# Designing a minibinder against a Sphingomonas aldehyde-activating protein

The target is an aldehyde-activating protein from Sphingomonas.

Target sequence: MTVSGGCRCGACRYEVALDAVTAVYCCHCTDCQRWTGSAFSEQAVVPAGAITAAGPVIDYTLATPSGRQSHQYACGTCHARLWNVSSLRPDLAIIRAGTLDENRSLEPRAHIWVRSKQPWIVLDEDVPQWPEGPDLEGFFAALSR

Starting binder sequence: GASREELIRRARRAQARLTPEAAEELIRRLEEPPDDPRARYRAYMAALFLFYGIEEGEDPEALRRFLRAFVEQ

Backbone model:
Amino acid sequence: MTVSGGCRCGACRYEVALDAVTAVYCCHCTDCQRWTGSAFSEQAVVPAGAITAAGPVIDYTLATPSGRQSHQYACGTCHARLWNVSSLRPDLAIIRAGTLDENRSLEPRAHIWVRSKQPWIVLDEDVPQWPEGPDLEGFFAALSR
Amino acid sequence: GASREELIRRARRAQARLTPEAAEELIRRLEEPPDDPRARYRAYMAALFLFYGIEEGEDPEALRRFLRAFVEQ
């Protein structure tokens, strides 16, 4: 089966041309809290070129302080955020894991930006965490366990 | 899929710039995907992280170390 997902209202559907997504991570930064309206954003990494979508997907482009762009893809009808791509790393897409059809078996393998984590959240001590952004090798190792 | 073929093409271009043994193993795993879904996804992530590191100008020895760790795990 292909990996698939969609928005809250059903108007937008996407498929990822991978046969599995097996790891997610949580970002606890304040931007992710605001973007999700929740304590954190649960996310999965996929190739941006692997995503095919149908329906009224809109591109919500945000400028960063460095002048780079963050492309936030959302449903134009219900505004559910589906995935994002940074111009800094254009081959890498970040899926909002809650929009995946099959997500109940996906446990976080990493927590990043825990310096702004909501204090009531208790993290599994065996799952690596970073106060801010992670180093490349450590993050990959955590996501691939 | 089309994304897998794109990752293979980019890995071959990167291979010309990096020490070839670990890059060749990554390419092999993309061309002949393992049966285990975790191992398949891990190979895709390794390619994406490699390309990100190259685009960010990461130290070549750090990239080689990353690839060796991928192959050994």

None of these binders has been made or tested, so every structure and binding effect described here is a computed prediction.

## R40L/Y41W/F66L/A69I

In the binder's helix 3, R40 forms a salt bridge with target D19, while Y41 lies against target L18, V21, T22 and A23 and hydrogen-bonds to the V45 backbone. In helix 4, F66 contacts target F140, and A69 only grazes target E137.

The modelled interaction gets much stronger, and this candidate becomes the current lead. The binder shifts position. L40 trades the salt bridge for contact with target L18, and W41 keeps the backbone bond while reaching target L143 and S144. L66 and I69 together cover L136, E137, F140 and A141 on the target's C-terminal helix. Burying more nonpolar surface probably helps, although no single mutation can take the credit.

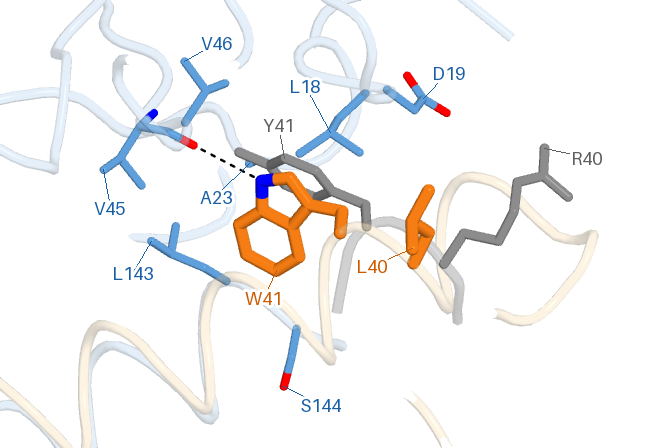
Y41W and R40L near target L18, D19, V45 and L143, with old side chains in gray, new ones in orange and target residues in blue. Only one of the repeated predictions is pictured each time, with dashes for its possible hydrogen bonds; some don't hold up in repeat predictions, and the text doesn't count them.

## Y52F/F70M

In the current lead, Y52 of helix 3 sits against target R89, P90, D91 and L92, hydrogen-bonding to D91 and its backbone. F70 of helix 4 touches target F140.

This candidate comes out behind in the prediction. M70 still reaches F140, but F52 has no hydroxyl, loses the bonds to D91 and contacts only target R89 and L136. Losing that polar anchor is a likely cause, though the methionine may contribute.

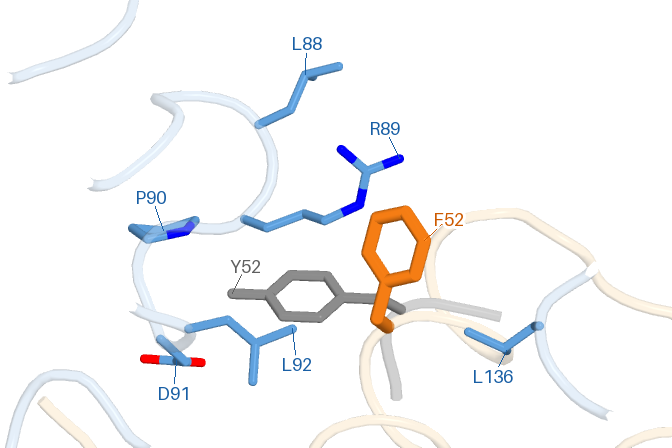
Y52F beside target R89, P90, D91 and L92.

## Y52L/E58M/I69V/F70Y

Binder Y52 is again taken from its place against target D91. E58, in a loop, brushes target L136. I69 covers target E137, F140 and A141, and F70 touches F140.

The predicted effect is strongly negative. M58 settles against L136 and Y70 keeps F140, but L52 cannot bond to D91, and V69 lets go of E137. Binder L40 and W41 also lose target L18. As with phenylalanine, removing the hydroxyl at 52 may be part of the cost.

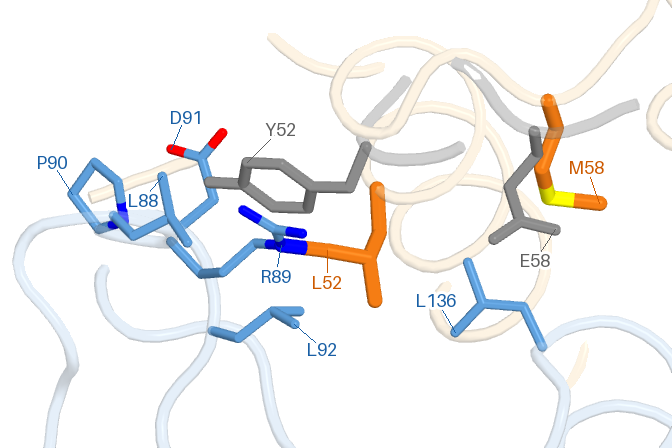
Y52L and E58M near target R89, D91 and L136.

## R10N/Y44W

R10, in the binder's helix 1, makes a salt bridge with target D91. Y44, in helix 3, rests on target L18 and P47.

The candidate ranks about level with the current lead, which is kept. N10 has no lasting contact with the target, W44 retains only P47, and binder W41 loses its backbone bond. Unless the mutations offset each other, the R10 salt bridge seems to matter little.

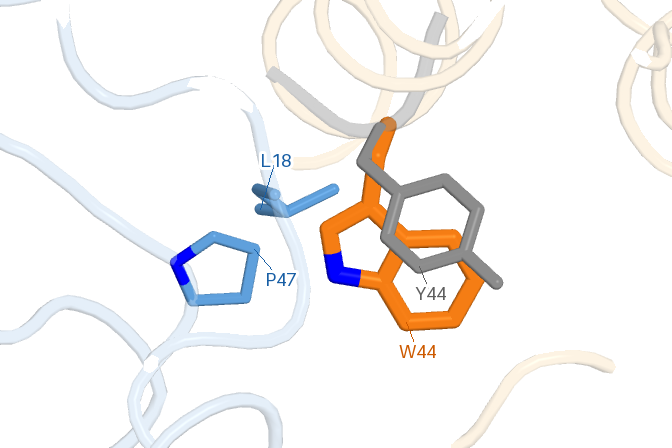
Y44W with target L18 and P47.

## A62P/I69A

Both positions are in the binder's helix 4. A62 is at the edge of target E137, while I69 lies across target E137, F140 and A141.

By the model, this binder is much less likely to bind. P62 remains marginal, and A69 is too short to stay in touch with the target. The lost packing is a plausible explanation, but proline could also disturb the helix.

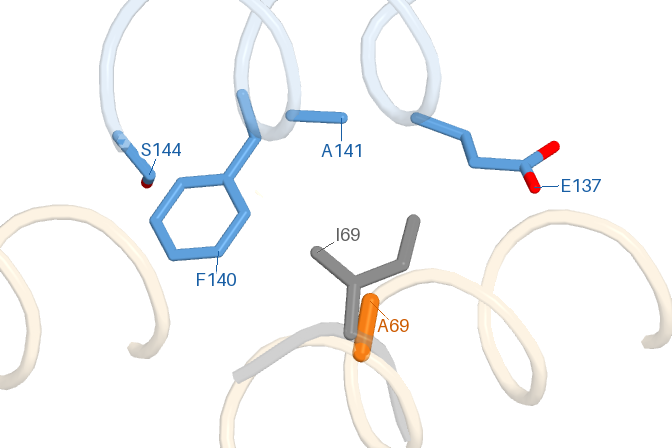
I69A facing target E137, F140 and A141.

## Q15A/F51I

Neither Q15, in the binder's helix 1, nor F51, in helix 3, makes lasting contact with the target.

The candidate ranks higher and takes over as the current lead. The new residues also stay clear of the target, so contacts do not explain the gain. An effect on the binder's own fold is possible.

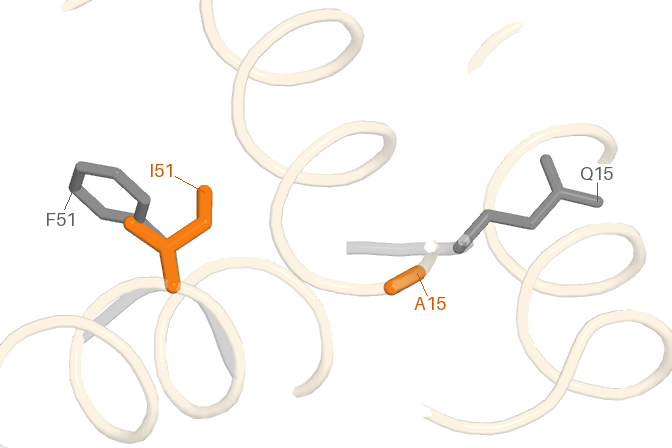
Q15A and F51I, with no target residue near enough to draw.

## W41Q/F49L

Binder W41 touches target L18, D19, A23, L143 and S144 and bonds to the V45 backbone. F49, two turns along helix 3, meets target L136, F139 and F140.

This pair falls far behind in the prediction, and the model cannot place the binder reliably. New contacts therefore cannot be described. Removing two large aromatic groups at once may leave too little nonpolar surface to hold it.

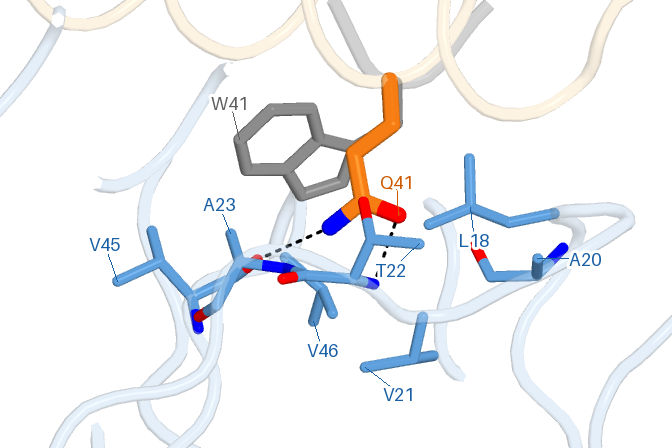
W41Q near target L18, A23 and V45.

## T19D/E72R

The binder's T19 lies in a loop and its E72 in helix 4, both without a stable target contact.

The predicted effect is positive, making this the current lead. Neither new side chain engages the target. Elsewhere, binder L66 picks up target L136 and binder Q73 bonds to target S144, while binder R38 loses its bond to the S144 backbone. The benefit appears indirect, and its source is uncertain.

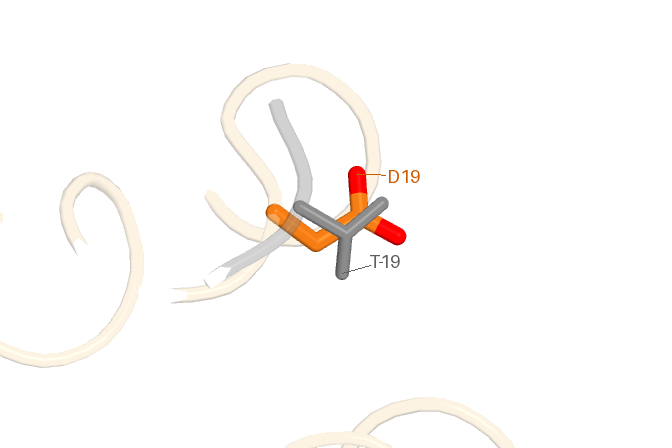
T19D, with no target residue close enough to appear.

## W41I/F49W

Binder W41 spans target L18, L143 and S144 and bonds to the V45 backbone. F49 occupies the patch formed by target L136, F139 and F140.

The modelled interaction gets much weaker. W49 keeps that patch and adds target L92, but I41 touches only L18 and has no side-chain donor for the bond. The extra bulk at 49 may fail to compensate, or may itself fit poorly.

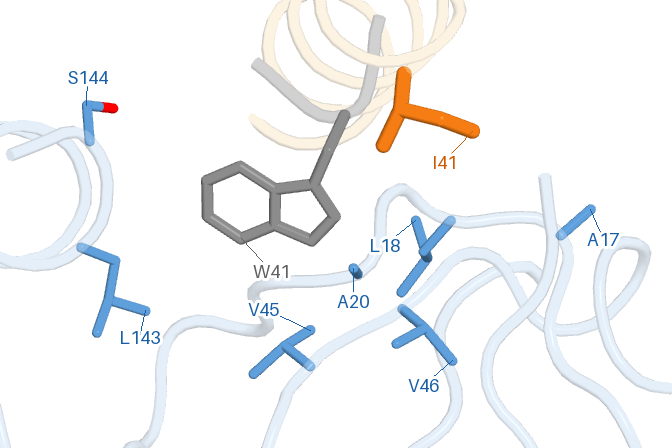
W41I among target L18, V45, L143 and S144.

## P37D/Q73V

P37, at the start of the binder's helix 3, leans on target D19. The terminal Q73 hydrogen-bonds to target S144.

The candidate ranks lower. D37 bonds to the backbone of target M1 and touches target L18 and D19, while V73 leaves the interface. Placing one aspartate beside another may be unfavorable, and the bond to S144 is gone too.

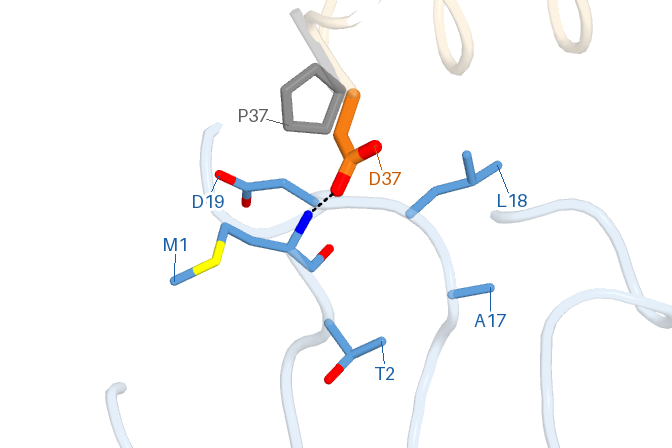
P37D near target M1, L18 and D19.

## A46L/E56D/L66F/Q73R

In helix 3, binder A46 touches target F140 and E56 pairs with target R89. Binder L66 covers target L136, E137 and F140, and Q73 bonds to target S144.

These mutations come out far behind in the prediction. L46, D56 and F66 keep the same partners, but R73 loses S144. Binder I69 also leaves F140, and binder R65 no longer rests on E137. Larger side chains at 46 and 66 may crowd F140 and displace helix 4.

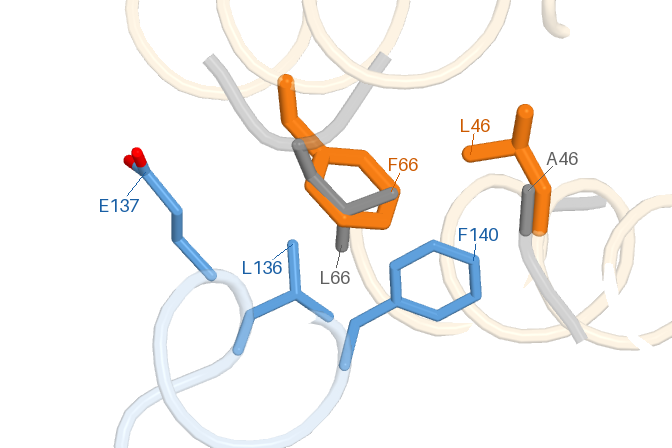
L66F and A46L against target L136, E137 and F140.

## A46V/I69F

Binder A46 and I69 approach target F140 from different helices, with I69 also touching target A141.

The predicted effect is large and negative. Both replacements keep their partners, and F69 adds target E137. However, binder R65 loses its packing against E137 and binder Q73 its bond to target S144. Added bulk around F140 may be spoiling a close fit.

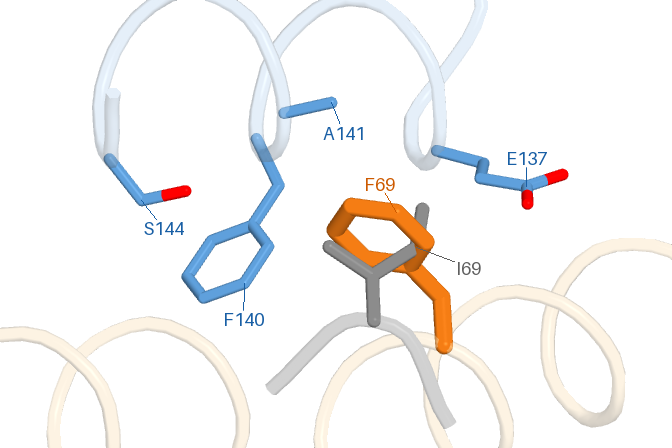
I69F beside target E137, F140 and A141.

## R42E/F49L/E56A/I69V

In helix 3, binder R42 bonds to the backbone of target S144 and R145, F49 meets target L136, F139 and F140, and E56 pairs with target R89. Binder I69 touches target F140 and A141.

The candidate ranks far lower. E42 loses the backbone bonds, L49 retains only F140 and A56 gives up the salt bridge, although V69 keeps its partners and adds target E137. Glutamate cannot donate hydrogen bonds as arginine does, and probably suits the target's C-terminal end poorly, but these losses cannot be weighed separately.

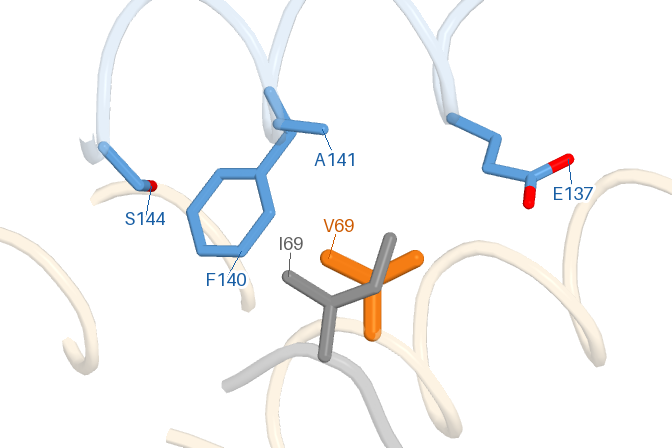
I69V with target E137, F140 and A141.

## E56D/I69K

Binder E56 forms the salt bridge to target R89, and I69 rests on target F140 and A141.

The model finds this candidate less likely to bind. D56 preserves the bridge. K69 abandons the nonpolar patch and only skims target E137, while binder L66 loses target L136 and E137. A nearby opposite charge seems a poor substitute for isoleucine's packing.

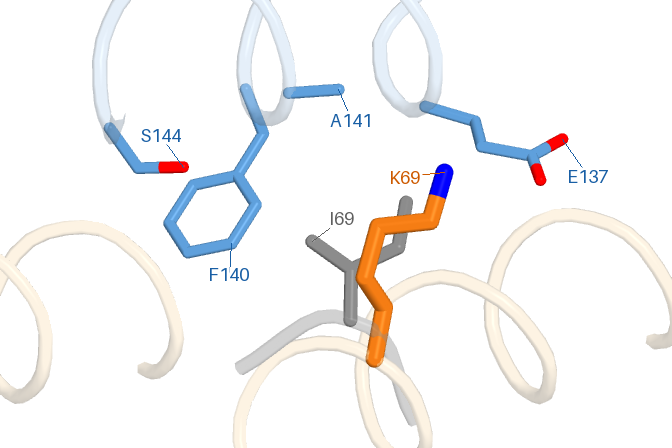
I69K near target E137, F140 and A141.

## W41F/A46V/L48I/Q73R

Binder W41 links target L18, the V45 backbone, L143 and S144. A46 touches target F140, L48 lies against target P47, D91 and L92, and Q73 bonds to target S144.

The modelled interaction weakens sharply. F41 contacts target L18, A20, V46 and P47, without the backbone bond or the reach to L143. Binder V46 and I48 keep their partners, while R73 hardly meets S144. Binder I69 and F70 both lose F140, consistent with crowding at 46, though the lost tryptophan may matter as much.

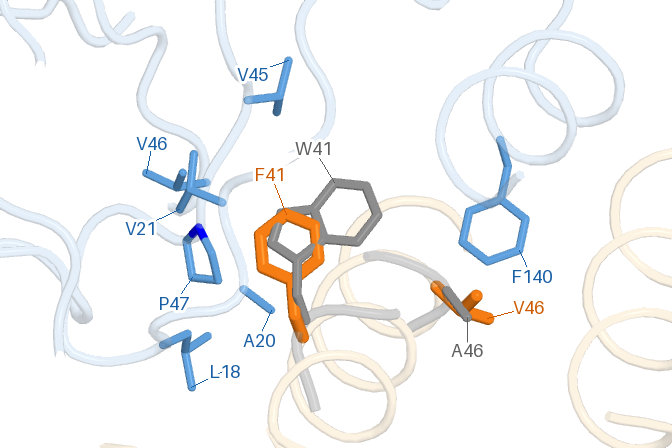
W41F and A46V with target L18, V45, P47 and F140.

## L66M/F70Y

In the binder's helix 4, L66 touches target L136, E137 and F140, and F70 adjoins F140.

This candidate comes out behind the current lead in the prediction. M66 no longer reaches L136, while Y70 keeps F140. Leucine's branched shape may fit better, and the tyrosine hydroxyl finds no new target partner.

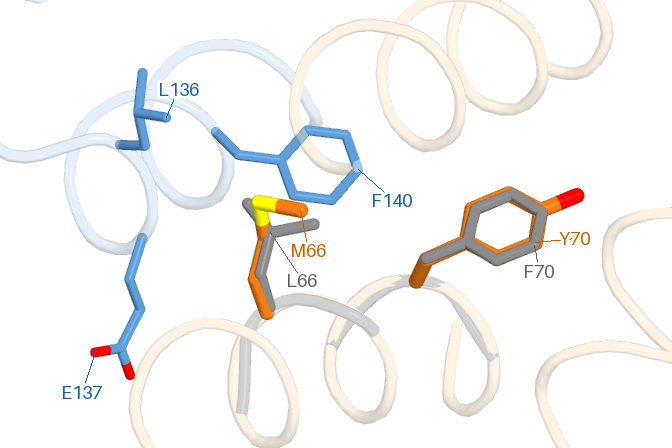
L66M and F70Y beside target L136, E137 and F140.

## A46I/F49M

On neighboring turns of helix 3, binder A46 touches target F140, and F49 contacts target L136, F139 and F140.

Predicted binding is much weaker. I46 stays on F140, but M49 loses F139, and binder M45 withdraws from target V46 and P47. Contacts gained by binder P37, R42 and I69 do not make up for it. A bulky residue at 46 and a missing ring at 49 could both disrupt the fit.

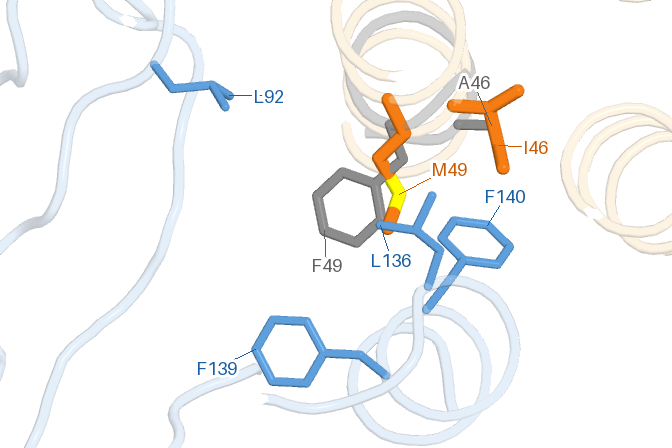
F49M and A46I facing target L136, F139 and F140.

## A15F/W41Y/E56R/L66F

Binder A15 is away from the interface. W41 touches target L18, L143 and S144 and bonds to the V45 backbone. E56 pairs with target R89, and L66 covers target L136, E137 and F140.

The candidate ranks much lower. F15 stays off the target. Y41 keeps L18 and the backbone bond but loses L143 and S144, suggesting that tryptophan offers reach as well as a hydrogen bond. R56 replaces the salt bridge with a like charge near R89, and F66 loses L136. Any of these could contribute.

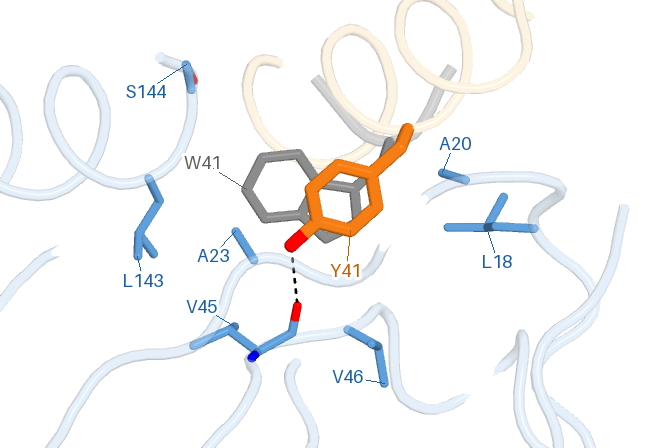
W41Y near target L18, V45, L143 and S144.

## The final design

The best design overall carries R40L/Y41W/F66L/A69I, Q15A/F51I and T19D/E72R. It ranks far above the starting binder, and its interface is predicted with confidence.

Final binder sequence: GASREELIRRARRAAARLDPEAAEELIRRLEEPPDDPRALWRAYMAALFLIYGIEEGEDPEALRRLLRIFVRQ

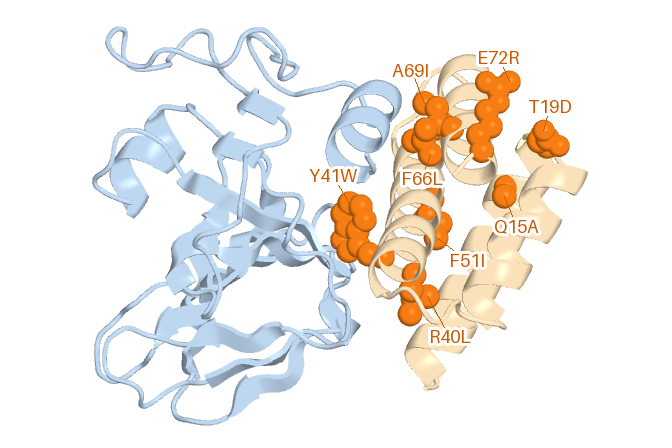
The whole final complex, with the target in pale blue, the binder in pale orange and side chains that differ from the start as orange spheres.

## What the predictions favor for this target

The predictions favor a close nonpolar fit around target F140, supplied by binder M45, A46, F49, L66, I69 and F70. Alanine suits position 46, since every candidate with a larger residue there ranks far lower. Phenylalanine is preferred at 49, leucine at 66 and isoleucine at 69.

On one side of this core, the model favors tryptophan at binder position 41, which spans target L18 and L143 and bonds to the V45 backbone. On the other, it favors tyrosine at 52, whose hydroxyl can bond to target D91. Around the rim, the preferred design keeps hydrogen-bond donors at 42 and 73 for target S144, and an acidic residue at 56 for target R89. The salt bridge from binder R10 looks less important.

The predictions argue against extra bulk around target F140, smaller side chains at binder positions 41 and 49, a tiny or charged residue at 69, and like charges facing target D19 or R89. Because every candidate combines mutations, these preferences are inferences, firmest where several substitutions at one position agree.